Mutating an antibody against a nematode pectate lyase

A leucine on one of the target's strands lay where the antibody's heavy and light chains met, and loops from both leaned against it. The target was probable pectate lyase F from Ditylenchus dipsaci, possibly just one domain of it, and the binder was an antibody Fv. All structures and changes in binding described here came from computation, and none was checked by experiment.

Target sequence: MSGVKDPSDKVLQHNGGGSLTIKDFQADTIGKLYRSCGNCKTQYKRSVTLNNVKLTNVKVAVVGINSNYGDTATIKGLTLVGKKVPICEKYQGTNNNSQEPKALGDGADGKNCIYSTSDVKYQ

Starting antibody: VH: QVQLVQSEAEVKKPGSSVKVSCKASGGSLRNHGVSWVRQAPGQGLEWMGGIIFVINLENYAQKFQGRVTITADKSTSTAYMELSSLRSEDTAVYYCARAVILSLSQQLRYFDYWGQGTLVTVSS VL: DIQMTQSPSSLSASVGDRVTITCRASQSISSRLNWYQQKPGKAPKLLIYAASKLQSGVPSRFSGSGSGTDFTLTISSLQPEDFATYYCQQGDIASSTFGQGTKVEIK

In silico complex, binder last:
């Protein structure tokens, strides 16, 4: 399983559009694994898929996405070691980089945050 | 000393698929990645997608999402790009390129070695 | 996707001239900017990565500068073999975008 030691607060920020899949990956002590850019000047519909990912000591959340731009996050096998954190945070993003995106809550909703309880394992 | 050798030129009909191969010699792709970039006649470069092996990341440009599949066989150091539902505007030279990740925190990818290109002609 | 705009689209210069090509991103990309050279009928060749780092084997007359949205490739003394098209590329690992290219013609 591929891995990263001592990564930054967020491992990946998705600034453009398109899709991204992370599989067979592990990391220790991170803020977020993935964040759609919340206030980029140009905004895009994005998708992220996590497949067989193990994260230890996540500080903030696993993924953050902009539901108002149609983002999706799909979780297919996630193991969390340590404190429970939000898995999929939804935001109202903005196209003004002087404004902060607005948090809209977390959790699976079958629309933007796509997973079930069987997709996540806690250790 | 890495060299990337691509499969030969192809002529395809609209609606079909093409699969282009890219074999690394003189080295391995294992600690890097591969991207596919195309260039239509007289046009610029267009990134299609790629795989970053160090984090097992696959990503695709929105324009090609759903039509392109990029795969790799690490044991043979060979990458593949398959483009489906071909149209005449898909006529282009398709390049594979080795992708180097400078660091995950900087999120920088650059292409240090390129294949010779494979011309795919889609004609009705 | 992040738009990359190069200027000029083409130029003509004499051997020995200092040549400057600019690249502007539609939003900040920090220093995630790479430069490539492409000669007719050939694959692109990496010149500069991370805005200013010279690739091994590339002549020192090539240099890059900039950060944020504005970037420059400079050829300090143009040589006959520098006749080519030059591309900038924003190198975000989540997606990539090339500029439209700058054709350099030698008089």
């Amino acid at each position: 399983m591929s891995g990263v030691k001592d990564p930054s607060d967020k491992v990946l920020q998705h600034n453009g559009g398109g899709s991204l899949t992370i599989k067979d990956f592990q990391a220790d002590t991170i803020g977020k694994l993935y964040r759609s850019c919340g206030n980029c000047k140009t905004q895009y519909k994005r998708s992220v898929t996590l497949n067989n990912v193990k994260l230890t000591n996540v500080k903030v959340a696993v993924v953050g996405i902009n539901s108002n731009y149609g983002d999706t996050a799909t979780i297919k096998g996630l193991t969390l070691v340590g404190k429970k954190v939000p898995i999929c945070e939804k935001y109202q993003g903005t196209n003004n980089n002087s404004q902060e995106p607005k948090a809209l809550g977390d959790g699976a909703d079958g629309k933007n945050c796509i997973y079930s309880t069987s997709d996540v394992k806690y250790q | 000393q890495v060299q990337l050798v691509q499969s030969e030129a192809e002529v395809k009909k609209p609606g079909s698929s093409v699969k282009v191969s890219c074999k690394a010699s003189g080295g391995s792709l294992r600690n890097h990645g591969v991207s596919w970039v195309r260039q239509a006649p007289g046009q610029g470069l267009e990134w299609m997608g790629g795989i970053i092996f160090v984090i097992n990341l696959e990503n695709y440009a929105q324009k090609f999402q759903g039509r392109v599949t990029i795969t790799a066989d690490k044991s043979t150091s060979t990458a593949y790009m398959e483009l489906s539902s071909l149209r005449s505007e898909d006529t282009a030279v398709y390049y594979c390129a080795r992708a180097v990740i400078l660091s995950l925190s900087q999120q920088l990818r650059y292409f240090d070695y390129w294949g010779q290109g494979t011309l795919v002609t889609v004609s009705s | 996707d992040i738009q990359m705009t190069q200027s000029p689209s083409s130029l003509s210069a004499s051997v020995g001239d200092r040549v400057t090509i600019t690249c502007r991103a539609s939003q900040s990309i920090s220093s995630r900017l790479n430069w490539y050279q492409q000669k007719p009928g050939k694959a692109p060749k990496l010149l500069i990565y991370a805005a200013s780092k010279l690739q091994s084997g590339v002549p020192s007359r090539f240099s890059g500068s900039g950060s944020g949205t504005d970037f420059t490739l400079t050829i300090s003394s143009l040589q006959p073999e520098d006749f080519a098209t030059y591309y900038c590329q924003q190198g975000d690992i989540a997606s990539s975008t090339f500029g439209q290219g700058t054709k350099v013609e030698i008089k």

Numbering runs sequentially along each chain and follows no antibody scheme. H: and L: mark the binder's heavy and light chains, while residues without a prefix, such as that leucine, Leu12, belong to the target. Each mutant was compared with its parent, the best design up to that point.

The first mutation, H:asparagine 56 to threonine in CDR-H2, was predicted to be neutral. The asparagine had packed against Lys23, paired backbones with it, and hydrogen-bonded to Ser2 and the main chain of Lys23 and Asp24. The mutant could not be placed reliably, so whether threonine's small polar side chain took over any of this was unknown. The parent stayed.

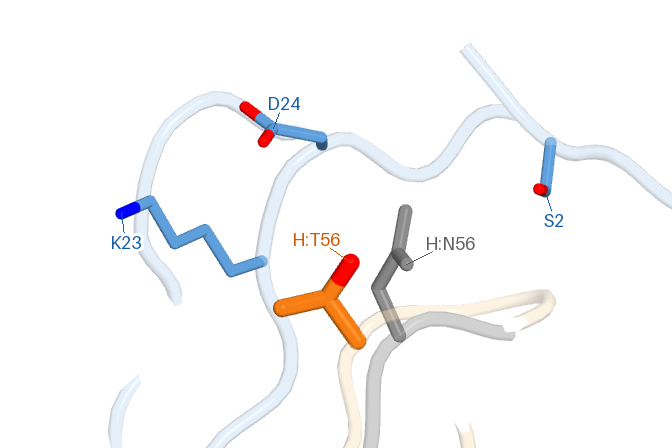
H:asparagine 56 to threonine beside Ser2, Lys23 and Asp24, with the old side chain in gray, the new in orange and target residues in blue. In every panel, a dashed line is a polar contact in that particular model; the text goes by what most predictions agree on, which may be fewer bonds.

Changing L:aspartate 92 to lysine in CDR-L3 was expected to hurt. The aspartate had hydrogen-bonded to Asn15. The mutant's arrangement was uncertain, but a long, positive side chain would be a poor substitute for a short hydrogen-bond acceptor.

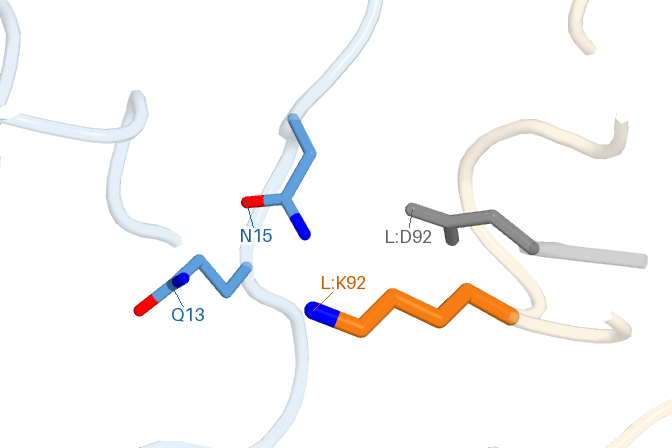
L:aspartate 92 to lysine, with Gln13 and Asn15.

The mutant carrying H:glutamine 107 to tryptophan in CDR-H3 ranked worse. Glutamine had rested on Leu12 and Gln13 while hydrogen-bonding to the Gln13 backbone. No dependable model of the mutant emerged, though a large, rigid ring might struggle to do both jobs.

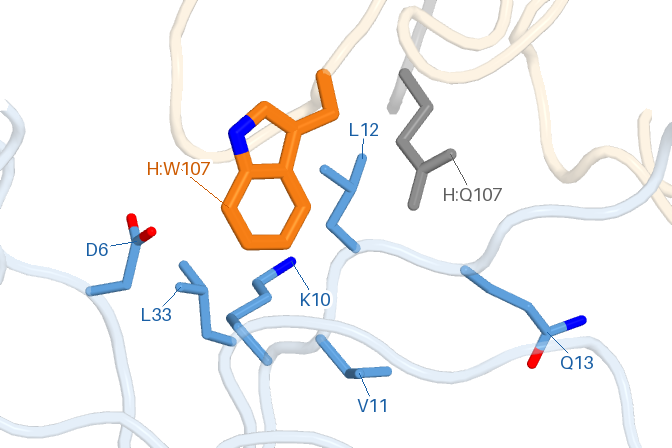
H:glutamine 107 to tryptophan, with Leu12, Gln13 and neighboring target residues.

With H:leucine 57 to tyrosine in CDR-H2, predicted affinity fell. The leucine had nestled against Leu12 and Leu20, a natural match between aliphatic side chains. Tyrosine's position was unresolved, but its longer ring and polar tip may have fitted this greasy patch badly.

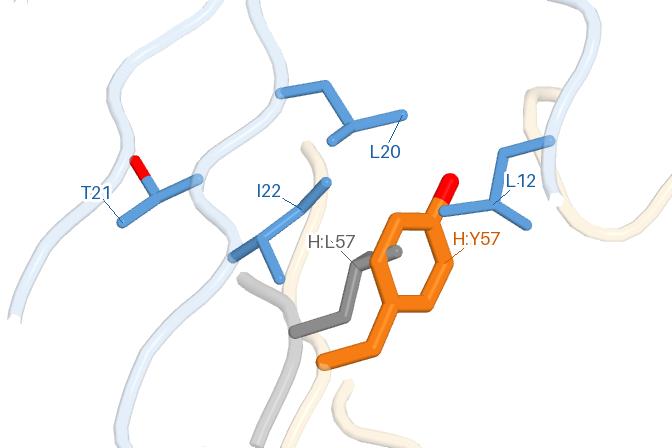
H:leucine 57 to tyrosine, with Leu12, Leu20, Thr21 and Ile22.

Mutating L:lysine 53 to threonine in CDR-L2 left the ranking about the same. Neither side chain made lasting contact with the target, which probably explains why the charge could go without consequence. The parent was retained.

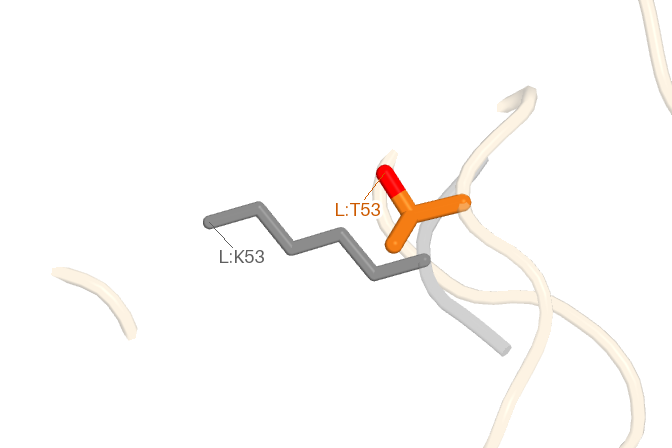
L:leucine-free view of L:lysine 53 to threonine, with no target residue close enough to draw.

H:leucine 104 to proline in CDR-H3 was predicted to diminish binding. Leucine had packed against Val4. The mutant's pose was unclear, but proline shortens the side chain and restricts the backbone, and either could have disturbed the loop.

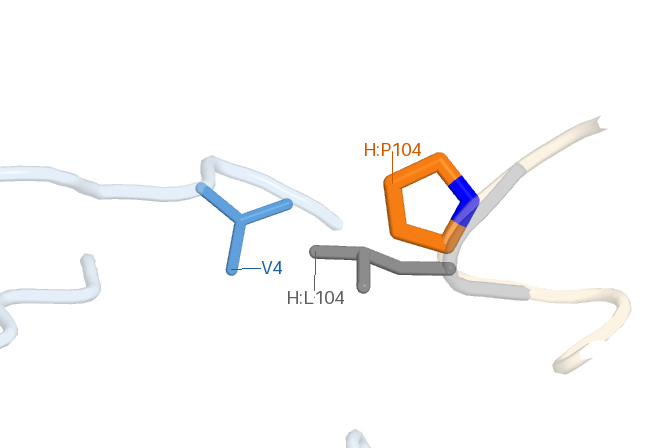
H:leucine 104 to proline, with Val4.

Next door, H:serine 105 to arginine was predicted to boost binding. Serine had no persistent partner, and arginine only grazed Asp6. Attraction between opposite charges was a plausible reason, although so faint a contact could not establish it. This mutant became the parent.

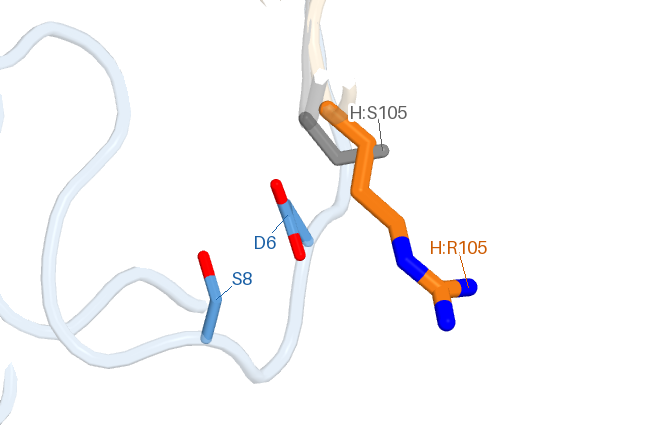
H:serine 105 to arginine, with Asp6 and Ser8.

H:asparagine 56 to isoleucine was predicted to be deleterious. In this parent, the asparagine still lay against Lys23 and bonded to the main chain of Lys23 and Asp24. Isoleucine could not be positioned with confidence. Since threonine, also branched, had been tolerated, isoleucine's extra bulk or lack of a polar group seemed the likelier problem.

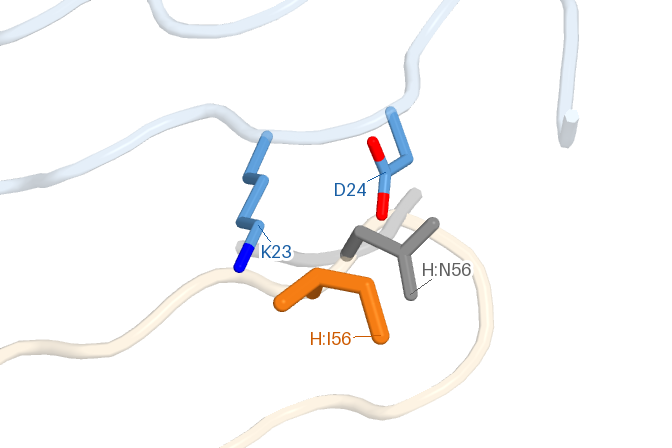
H:asparagine 56 to isoleucine, with Lys23 and Asp24.

Predicted affinity rose with L:alanine 94 to threonine in CDR-L3. Alanine had packed on His14 alone. Threonine kept that contact, reached Leu20 and hydrogen-bonded to the Asn15 backbone, so its methyl and hydroxyl apparently suited this partly greasy, partly polar spot. Elsewhere, L:Gln27 lost its packing on Cys40 and a bond to the Thr42 backbone. The threonine was carried forward.

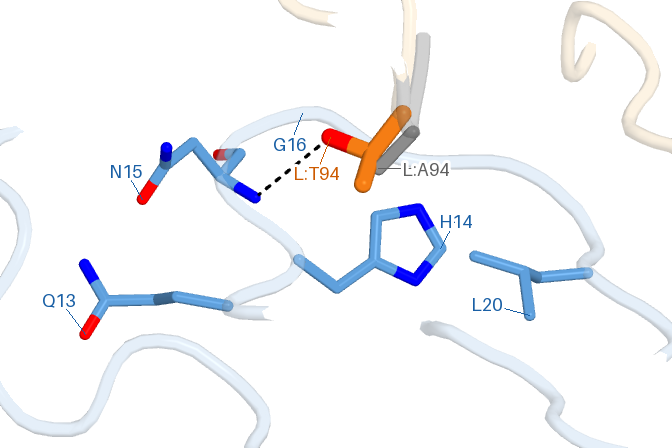
L:alanine 94 to threonine, with His14, Asn15, Leu20 and their neighbors.

L:glutamine 27 to isoleucine in CDR-L1 ranked worse. Glutamine had only brushed Asn15, Cys40, Lys41, Thr42 and Tyr44. Isoleucine settled against Lys41 and Thr42, and L:Ile2 gained packing on Gly16. These added contacts did not explain the outcome, though such a polar loop may offer little reward for a hydrophobic side chain.

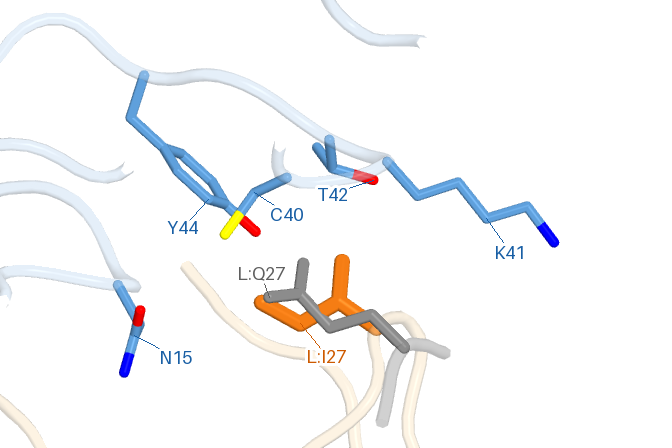
L:glutamine 27 to isoleucine, with Asn15, Cys40, Lys41, Thr42 and Tyr44.

The mutation H:asparagine 59 to aspartate in CDR-H2 was expected to hurt. Both residues packed against Leu20, and their shapes are nearly identical. That pointed to the new negative charge, which is costly to shield from water beside a hydrophobic group.

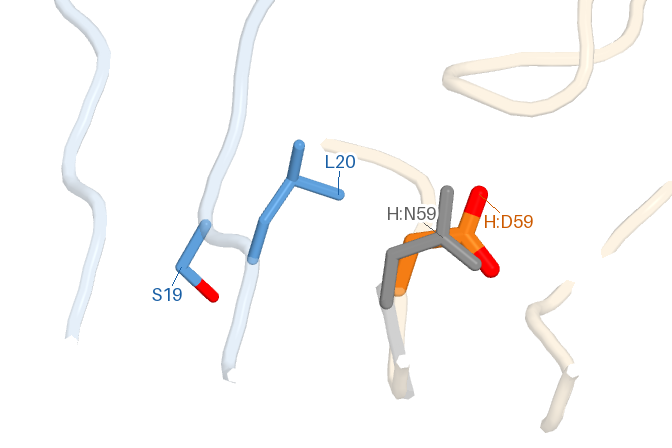
H:asparagine 59 to aspartate, with Ser19 and Leu20.

H:leucine 104 to isoleucine made little predicted difference. By now the leucine only skimmed Val4, and isoleucine had no regular target contact, while H:Glu58 gained packing on Thr21. Keeping the same size and hydrophobic character seemed sufficient, and the parent was unchanged.

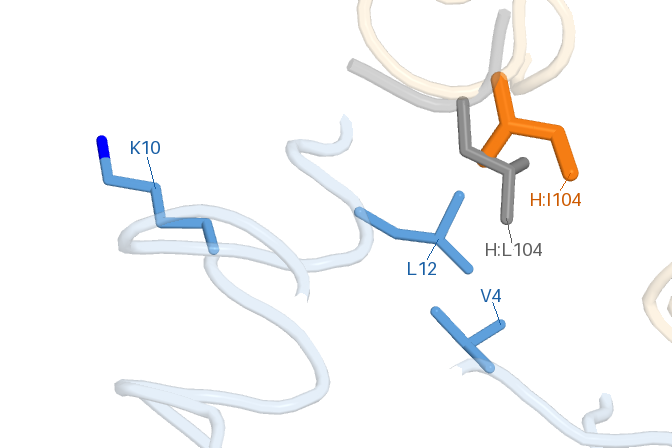
H:leucine 104 to isoleucine, with Val4, Lys10 and Leu12.

Predicted affinity dropped for L:aspartate 92 to serine. The hydrogen bond to Asn15 vanished, and L:Thr94 traded its bond to the Asn15 backbone for one to the Gln13 backbone. H:Gln107 gained a bond to the Val11 backbone and L:Gln27 returned to Cys40, apparently without compensating. With both lysine and serine ranking worse, the carboxylate's hold on Asn15 looked important.

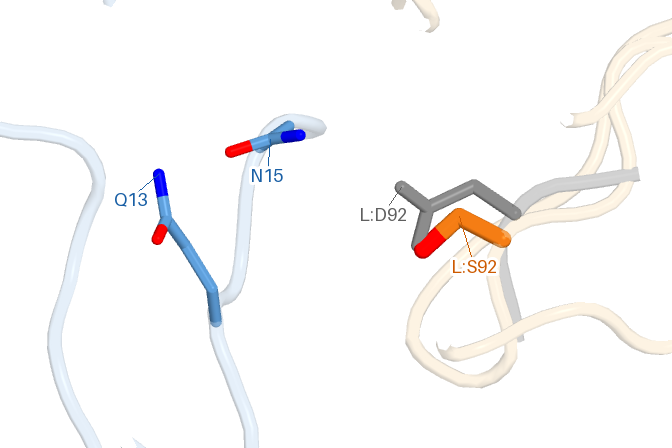
L:aspartate 92 to serine, with Gln13 and Asn15.

H:arginine 105 to lysine was predicted to be neutral. Neither residue held a stable contact in this comparison. Their equivalence suggested that the earlier gain over serine came from positive charge near an acidic stretch of the target, with no particular pairing required. Arginine remained in the parent.

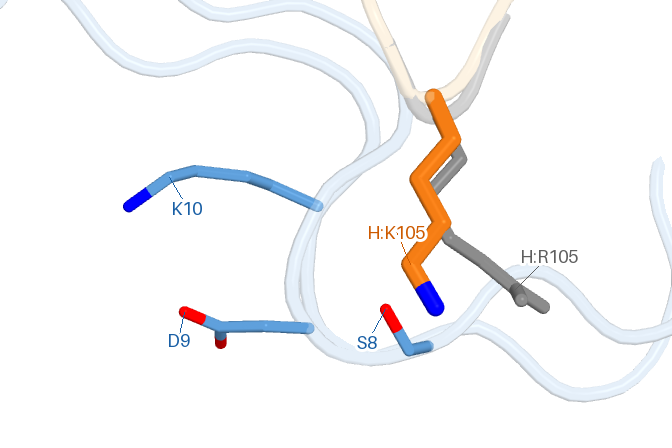
H:arginine 105 to lysine, with Ser8, Asp9 and Lys10.

The H:leucine 104 to serine mutant ranked worse. A glancing contact with Val4 gave way to equally light ones with Met1 and Val11, and L:Thr94 picked up packing on Leu12. The contacts offered little explanation. Taken with proline and isoleucine, the result suggested a preference for a sizeable aliphatic side chain, perhaps to support the loop's shape.

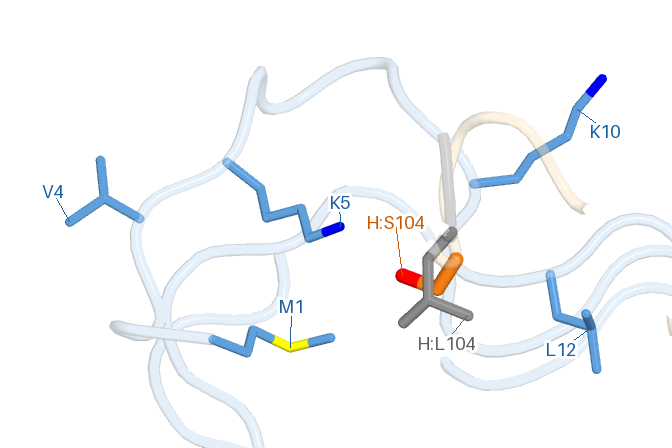
H:leucine 104 to serine, with Met1, Val4, Leu12 and nearby target residues.

H:asparagine 59 to alanine was predicted to be beneficial. Asparagine had packed on Leu20, whereas alanine only just reached Ser19 and Leu20. L:Ile2 gained packing on Asn15 and L:Gln27 on Cys40, while L:Thr94 lost its bond to the Asn15 backbone. Given the aspartate result, removing a polar group from beside Leu20 may have mattered more than close packing. This mutation was kept.

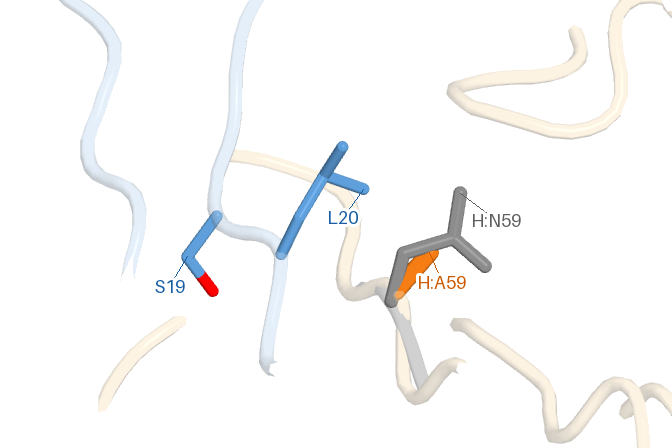
H:asparagine 59 to alanine, with Ser19 and Leu20.

That mutant was the best design overall, combining H:Arg105, L:Thr94 and H:Ala59. It ranked far better than the starting antibody, and its interface was modelled with moderate confidence.

Final antibody: VH: QVQLVQSEAEVKKPGSSVKVSCKASGGSLRNHGVSWVRQAPGQGLEWMGGIIFVINLEAYAQKFQGRVTITADKSTSTAYMELSSLRSEDTAVYYCARAVILSLRQQLRYFDYWGQGTLVTVSS VL: DIQMTQSPSSLSASVGDRVTITCRASQSISSRLNWYQQKPGKAPKLLIYAASKLQSGVPSRFSGSGSGTDFTLTISSLQPEDFATYYCQQGDITSSTFGQGTKVEIK

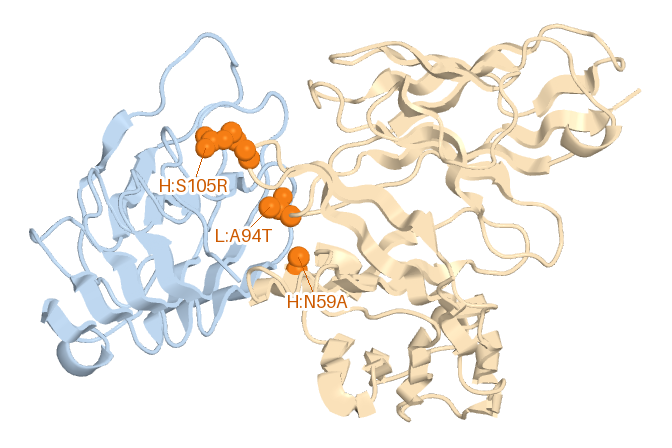
The whole final complex, with the target in pale blue, the binder in pale orange and the side chains that differ from the start as orange spheres.

The predictions favored a binder that ran along the target's strand, with H:Asn56, H:Glu58 and H:Tyr60 pairing backbones with Lys23, Thr21 and Ser19. Hydrophobic packing lay alongside, with H:Leu57 on Leu12 and Leu20, L:Ile93 on Leu12 and H:Ile55 on Phe25. L:Asp1 and L:Ile2 reached Tyr44, although they, like several of these residues, were never mutated.

Around that core, the predictions favored a small polar residue at H:56, a small nonpolar one at H:59, glutamine at H:107, aspartate at L:92 facing Asn15, and threonine at L:94 against His14 and Leu20. In CDR-H3 they preferred leucine or isoleucine at H:104 and a positive charge at H:105. They disfavored large aromatics at H:57 and H:107, a negative charge at H:59, isoleucine at H:56 or L:27, proline or serine at H:104, and loss of the L:92 carboxylate.